Editing a minibinder against a DUF6933 domain protein

The starting design was a 64-residue minibinder that laid its first and third helices against a helix of the target, a DUF6933 domain-containing protein from Rhodohalobacter mucosus. All structures and binding outcomes here were computed, and none came from measurement.

Target sequence: MLYLRCTKKLLKRMKGPDPLPEGDPGSSNKLGDWYAHVKPLTYKGKLVVIFLNQKTLLSVFVPGYGNRKVLPEFLARTEILLHNLEIPEKAIHREMQEMQDICIQPTASRKTVGSLNRVSQDIRVHADVKYPTFDAVDWDREAMVFTEKIHAPLYDSPMNLVYPKDLVREILE

Starting design: MKFKDLEDVDQALILNRFFKKLEEVLSKKEVDSIIKSFMEIAKNEGDEKLYKNLSRVRRILAND

Backbone model:
């Protein structure tokens, strides 16, 4: 089971929250909780849902209006991204099995919401600058690009930078 | 690497973050007026990349 922590706007669109599972066990997948937000793109009437992993800041982008129909696509694009990161197939399969059952919950971490907001602004810029039309946007390629962006607040020198791709590998490998 | 030598998307990211931060202390109308002033400067200097990125940032901020 995955706890997916939606911002207020997205929570409403998802018709959540879901009832808390008994004992509130939290997410059972190794990557843990994901946060999500919905933002307009600069293409008329088009939205994107941004999914951000709390532990790693790994990001996945799903075009759509932020109803529950985006969730199967989120899982599919997450699997594609993990394959593109060269995570061992057995580790991917185990992770995706634990994520199949999604519990919609509110956000709980201001720090993670801050990172989510920053990623949400950055993907809007990437889409507008790099792609002339909505249909041209390569969401899987953009997710891969974001695995090397610095989203974590770091108090270390540039020599100690930690990227989403490195944290994902540490957790799943 | 100088600001003018950044890839289009990287320059646009920096500009968007800067003007978004200005919106915390100025009105959206005041920020838009400042962006237009920088667009006029970019036009006069023949800096087409900067002009285009400033125009994109105006659109991005307006649609937020």
């Amino acid at each position: 089971m995955l706890y997916l922590r939606c911002t207020k706007k997205l929570l409403k669109r998802m018709k959540g929250p879901d009832p808390l599972p008994e004992g509130d066990p939290g997410s059972s997948n190794k990557l843990g909780d994901w946060y999500a937000h919905v933002k307009p793109l600069t293409y008329k009437g088009k939205l994107v849902v941004i999914f951000l992993n709390q532990k790693t800041l790994l990001s996945v982008f799903v075009p759509g209006y932020g109803n529950r129909k985006v969730l199967p696509e989120f899982l599919a694009r997450t699997e594609i991204l993990l394959h593109n990161l060269e995570i061992p197939e057995k580790a991917i399969h185990r992770e995706m099995q634990e994520m199949q059952d999604i519990c919609i919950q509110p956000t709980a971490s201001r720090k993670t919401v801050g990172s989510l907001n920053r990623v949400s602004q950055d993907i809007r810029v990437h889409a507008d600058v790099k792609y002339p039309t909505f249909d041209a946007v390569d969401w899987d390629r953009e997710a891969m690009v974001f695995t090397e962006k610095i989203h974590a607040p770091l108090y270390d020198s540039p020599m100690n930078l930690v990227y989403p791709k490195d944290l994902v590998r540490e957790i799943l490998e | 690497m100088k600001f003018k030598d950044l890839e289009d998307v990287d320059q646009a990211l920096i500009l968007n973050r800067f003007f978004k931060k200005l919106e915390e202390v100025l009105s959206k109308k005041e920020v838009d007026s400042i962006i237009k002033s920088f667009m006029e400067i970019a036009k006069n200097e023949g800096d087409e990349k900067l002009y285009k990125n400033l125009s994109r940032v105006r659109r991005i901020l307006a649609n937020d």

On the binder's first helix, Val9, Leu13 and Asn16 covered a patch around target Val125, His126 and Val129, while Arg17 formed a salt bridge with target Asp122. On its third helix, Ile60 rested on target Val125 and Asp128, and Arg59 paired with that aspartate. The binder's terminal Asp64 bridged to target Lys39 and Arg124. Each trial edited the best binder so far, called the parent.

Trial 1, D8F/I60H/N63M, came out ahead in the prediction and became the parent. Binder His60 kept the backbone hydrogen bond to target Arg124 and added hydrogen bonds to Arg124 and Asp128. Met63 traded a backbone hydrogen bond for packing against target Pro40, Thr42 and Arg124, while Phe8 only grazed the target. The new contacts plausibly helped, but no edit was tested alone.

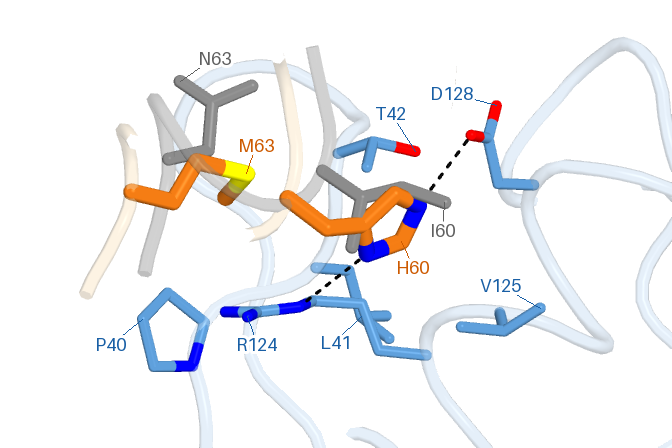
I60H and N63M near target Pro40, Thr42, Arg124 and Asp128, with old side chains gray, new ones orange and target residues blue. Dashes in these pictures mark polar contacts in a single prediction; the discussion ignores those that don't recur across predictions.

Trial 2, F8Y/R59Q, was predicted to be harmless but no improvement, so the parent stayed. Binder Tyr8 settled against target Val129, while Gln59 gave up the salt bridge to target Asp128. Either the changes offset each other or neither mattered much.

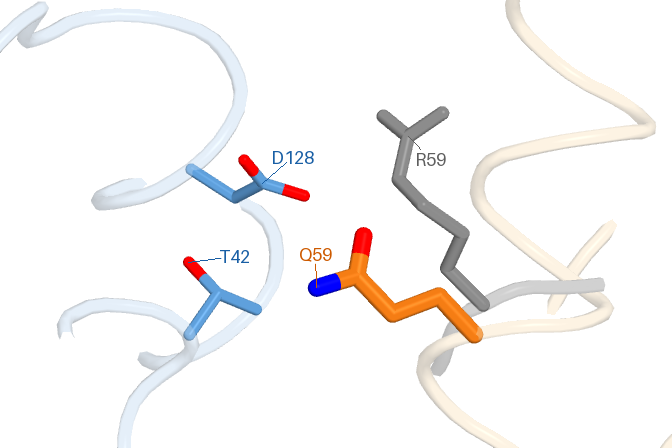
R59Q beside target Thr42 and Asp128.

In trial 3, L13M/R17V fell far behind in the prediction. Binder Met13 touched the same residues as leucine had, but Val17 lost the salt bridge to target Asp122 and found no lasting contact. The short, uncharged valine was therefore the likelier cause.

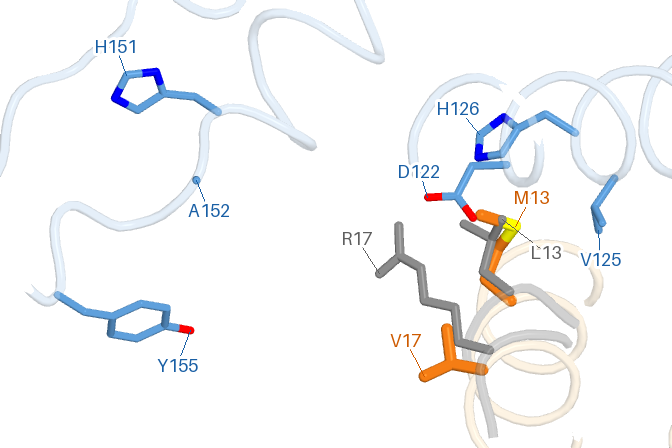
L13M and R17V near target Asp122, Val125 and His126.

Trial 4, A12E/H60M, was predicted to be very harmful, and the binder could not be placed reliably. Methionine could not reproduce the side-chain hydrogen bonds of binder His60, and Glu12 would bring a charge near the nonpolar target Val125 and Val129. Either might have contributed.

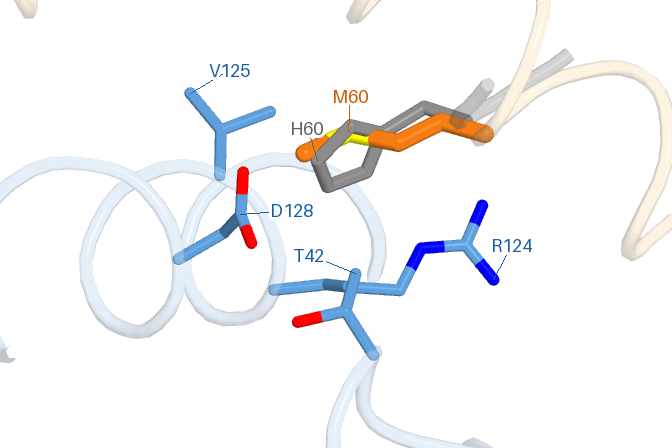
H60M among target Thr42, Arg124, Val125 and Asp128.

L13Y/R17Q, in trial 5, also came out far behind in the prediction, with no dependable bound arrangement. Glutamine removed the binder's charge opposite target Asp122, and tyrosine may have been too bulky for the space that binder Leu13 had filled.

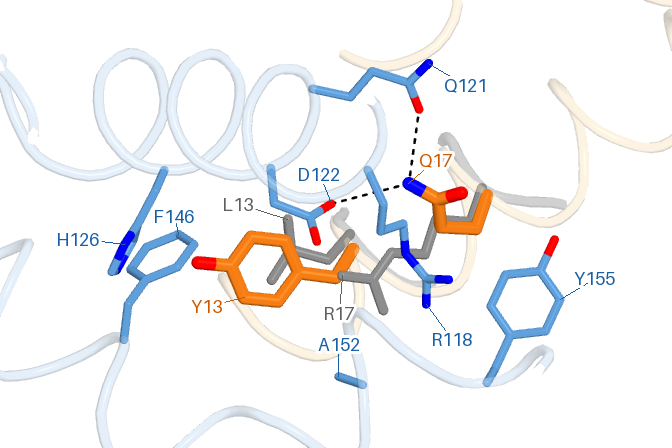
L13Y and R17Q near target Arg118, Asp122 and His126.

Trial 6 made V9T/R56S, which was predicted to be strongly harmful. Binder Thr9 touched target His126 and Lys130 but no longer Val129. Ser56 also left that valine, and held target Asp128 by a hydrogen bond instead of a salt bridge. Poorer cover of target Val129 may have mattered, although binder Ala12 now packed there.

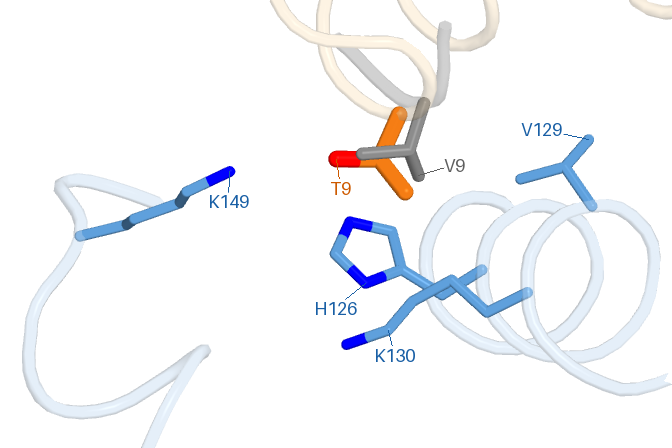
V9T near target His126, Val129 and Lys130.

In trial 7, R17K/R56H/H60I came out about level in the prediction, and the parent was retained. Binder Lys17 kept a positive charge but only brushed target Asp122, while His56 hydrogen-bonded to target Asp128 and still covered Val129. Ile60 lost histidine's hydrogen bonds, and binder Asp64 lost its bridge to target Lys39. New packing by binder Phe8, Val9 and Arg59 may have compensated.

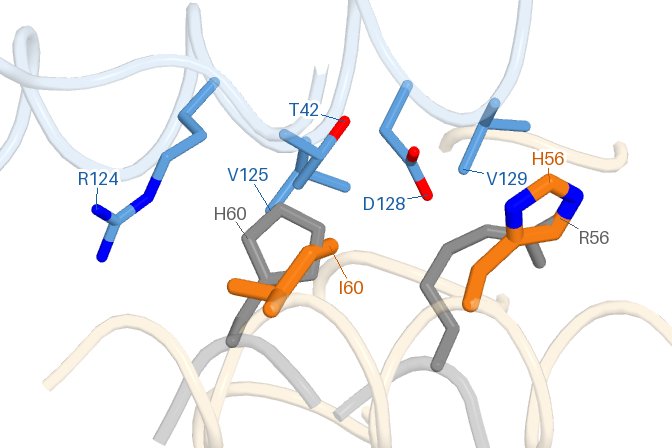
H60I and R56H near target Arg124, Val125, Asp128 and Val129.

Trial 8, R17F/D64A, was predicted to be very harmful and gave no trustworthy placement. The nonpolar replacements removed the charges that had paired with target Asp122, Lys39 and Arg124, suggesting that those pairs helped hold the binder in position.

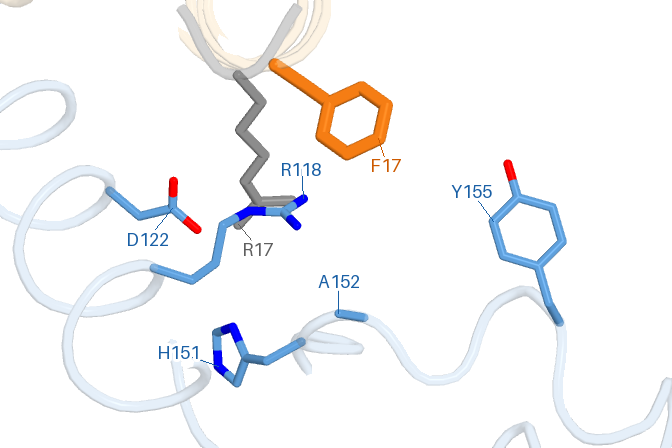
R17F near target Arg118 and Asp122.

With R17K/D64H, trial 9 landed far behind in the prediction, and the complex was again uncertain. Binder Lys17 had been tolerated in trial 7, albeit with different partners, so suspicion fell mainly on losing the Asp64 carboxylate beside target Lys39 and Arg124.

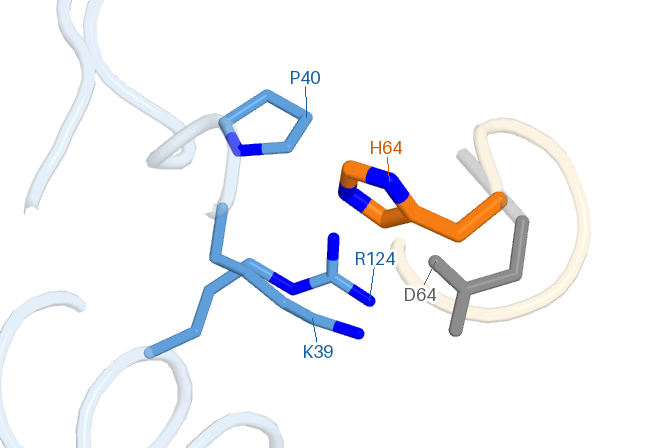
D64H laid onto the parent's pose, beside target Lys39, Pro40 and Arg124.

Trial 10, K20L/R59Q, was predicted to be harmful. Binder Leu20 lay against target Gln121 as lysine had, and Gln59 again lost the bridge to target Asp128. Since R59Q had been tolerated in trial 2, K20L seemed the likelier cause, though its contacts did not show why.

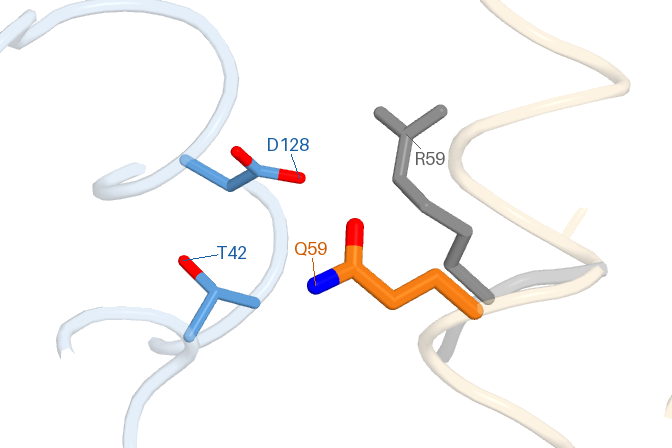
R59Q with target Thr42 and Asp128.

Trial 11, N16L/E24K, was predicted to be helpful, and both edits were carried forward. Binder Asn16 had rested on target Val125, whereas Leu16 leaned on target Gln121. Binder Val9 picked up target Val125, and Leu13 let go of target His126. Leucine may have suited this partly nonpolar helix face better. Binder position 24 made no lasting contact before or after, but its charge reversal could have acted at a distance.

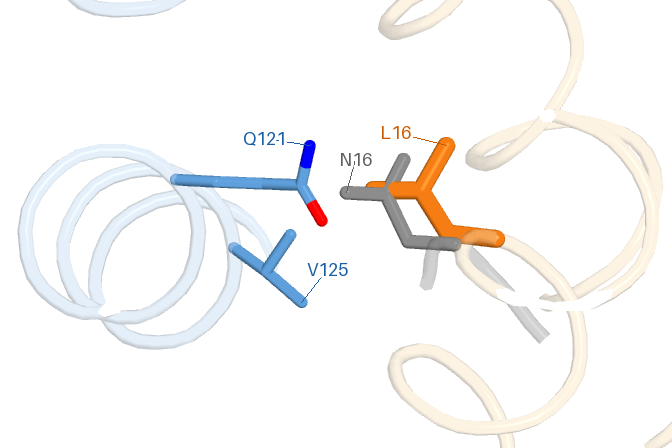
N16L beside target Gln121 and Val125.

In trial 12, K20M/D64S came out far behind the new parent in the prediction. Binder position 20 only skimmed target Gln121 with either side chain, while Ser64 lost the salt bridges to target Lys39 and Arg124. The missing negative charge was the more evident explanation.

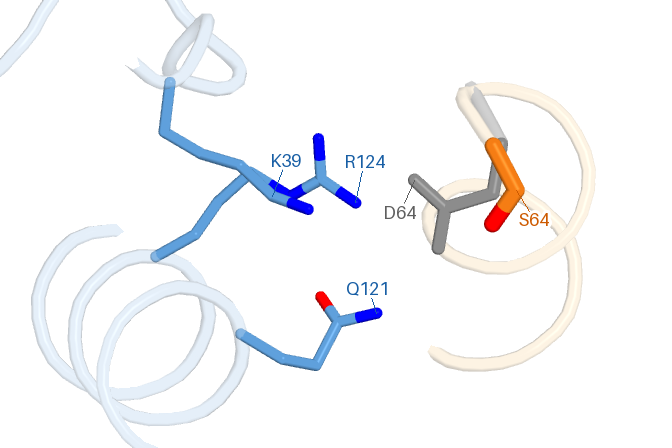
D64S near target Lys39, Gln121 and Arg124.

V9P/L13K/L16F, in trial 13, was predicted to be severely harmful, leaving no credible docked structure. Three packing residues on the binder's first helix changed at once. Proline can disturb a helix, lysine is costly to bury and phenylalanine needs more room than leucine, so any could have been responsible.

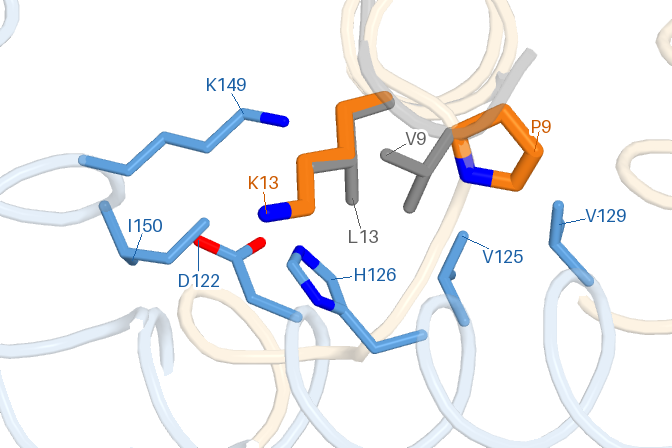
L13K and V9P laid onto the parent's pose, near target Asp122, Val125, His126 and Val129.

Trial 14, L13E/D64N, finished far behind in the prediction, with the binder's position unresolved. Binder Glu13 would face the like charge of target Asp122, and Asn64 kept roughly aspartate's shape without the charge needed for its salt bridges.

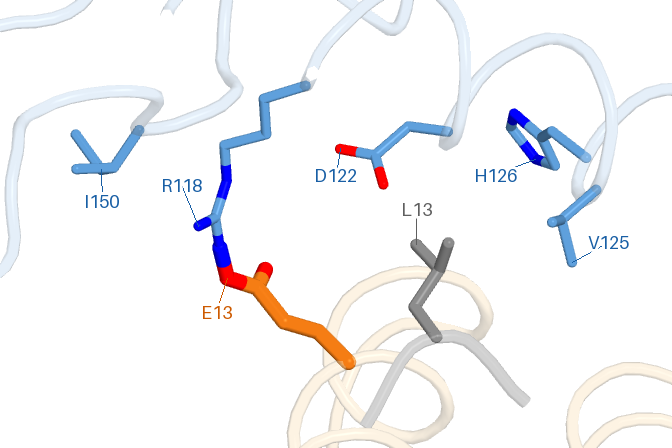
L13E near target Asp122, Val125 and His126.

Trial 15 combined R17Q/R56F/D64Y and was predicted to be very harmful. No reliable complex emerged, plausibly because the edits together removed the binder's salt bridges to target Asp122, Asp128, Lys39 and Arg124.

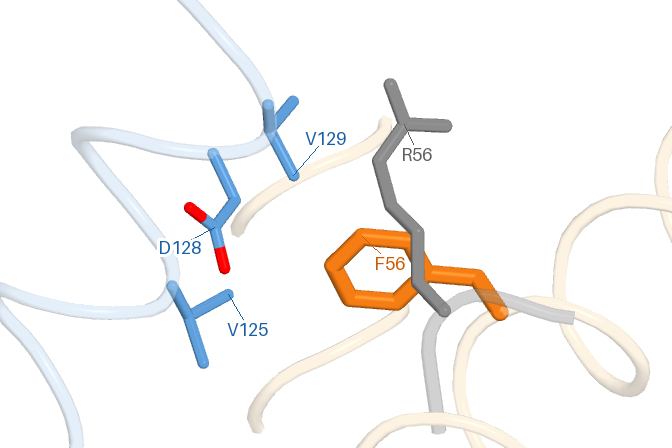
R56F near target Val125, Asp128 and Val129.

In trial 16, L6I/D10N/D64E came out far behind in the prediction. Binder position 6 stayed off the interface, and Asn10 lost a salt bridge to target Lys149. The longer Glu64 kept target Arg124 and hydrogen-bonded to Gln121, but lost Lys39. That bridge had also vanished harmlessly in trial 7, so the loss of binder Asp10 may have mattered too.

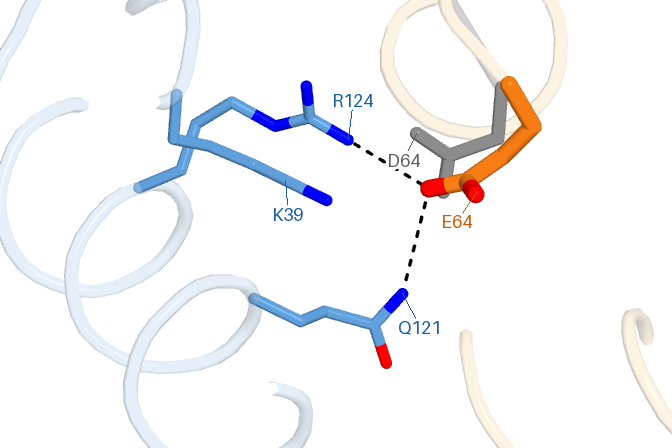
D64E near target Lys39, Gln121 and Arg124.

Trial 17, F8D/R59V, came out ahead in the prediction and became the parent. Binder position 8 returned to aspartate, still only grazing target Val129. Val59 gave up the bridge to target Asp128 and lightly touched Thr42. The contacts did not explain the gain, but that bridge appeared dispensable.

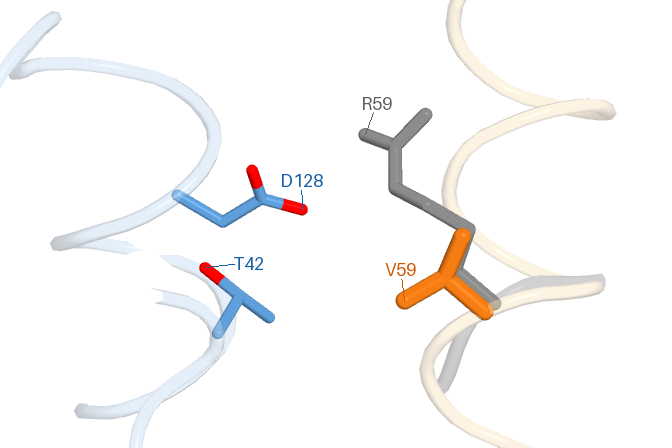
R59V beside target Thr42 and Asp128.

Trial 18, R17V/H60F, was predicted to be strongly harmful and yielded no convincing pose. Binder Val17 could not pair with target Asp122, and the ring of Phe60 lacked histidine's nitrogens for hydrogen bonding to target Arg124 and Asp128. Both losses may have counted.

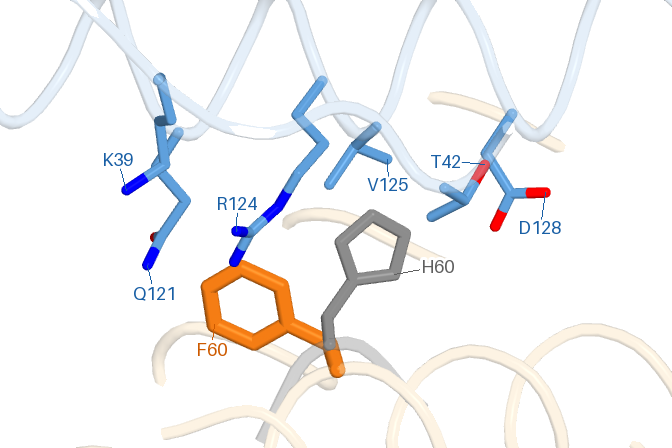
H60F laid onto the parent's pose, near target Thr42, Arg124, Val125 and Asp128.

The best design was the one from trial 17, carrying N16L/E24K/R59V/I60H/N63M relative to the start. It came out far ahead of the starting design in the prediction, with a confidently modelled interface.

Final design: MKFKDLEDVDQALILLRFFKKLEKVLSKKEVDSIIKSFMEIAKNEGDEKLYKNLSRVRVHLAMD

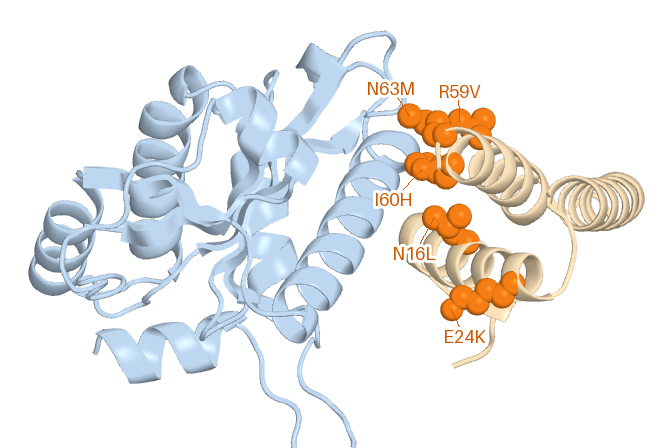
The whole final complex, with the target pale blue, the binder pale orange and the side chains that differ from the start as orange spheres.

Against this target, the predictions favored aliphatic side chains at binder positions 9, 13 and 16, along the target helix from Gln121 to Val129, and a residue at 56 large enough to reach target Val129. They also favored binder His60 hydrogen bonding to target Arg124 and Asp128, together with Met63 against target Pro40 and Thr42, although isoleucine at 60 was tolerated in one combination.

Around that packing, they favored a positive residue at binder position 17 facing target Asp122, and aspartate at binder position 64 facing target Lys39 and Arg124. Position 59 needed no charge. Because edits always came in groups, individual roles remained inferences, but the changes to avoid were consistent: every variant that removed the charge at binder position 17, or replaced binder Leu13 or Asp64, fell far behind in the prediction.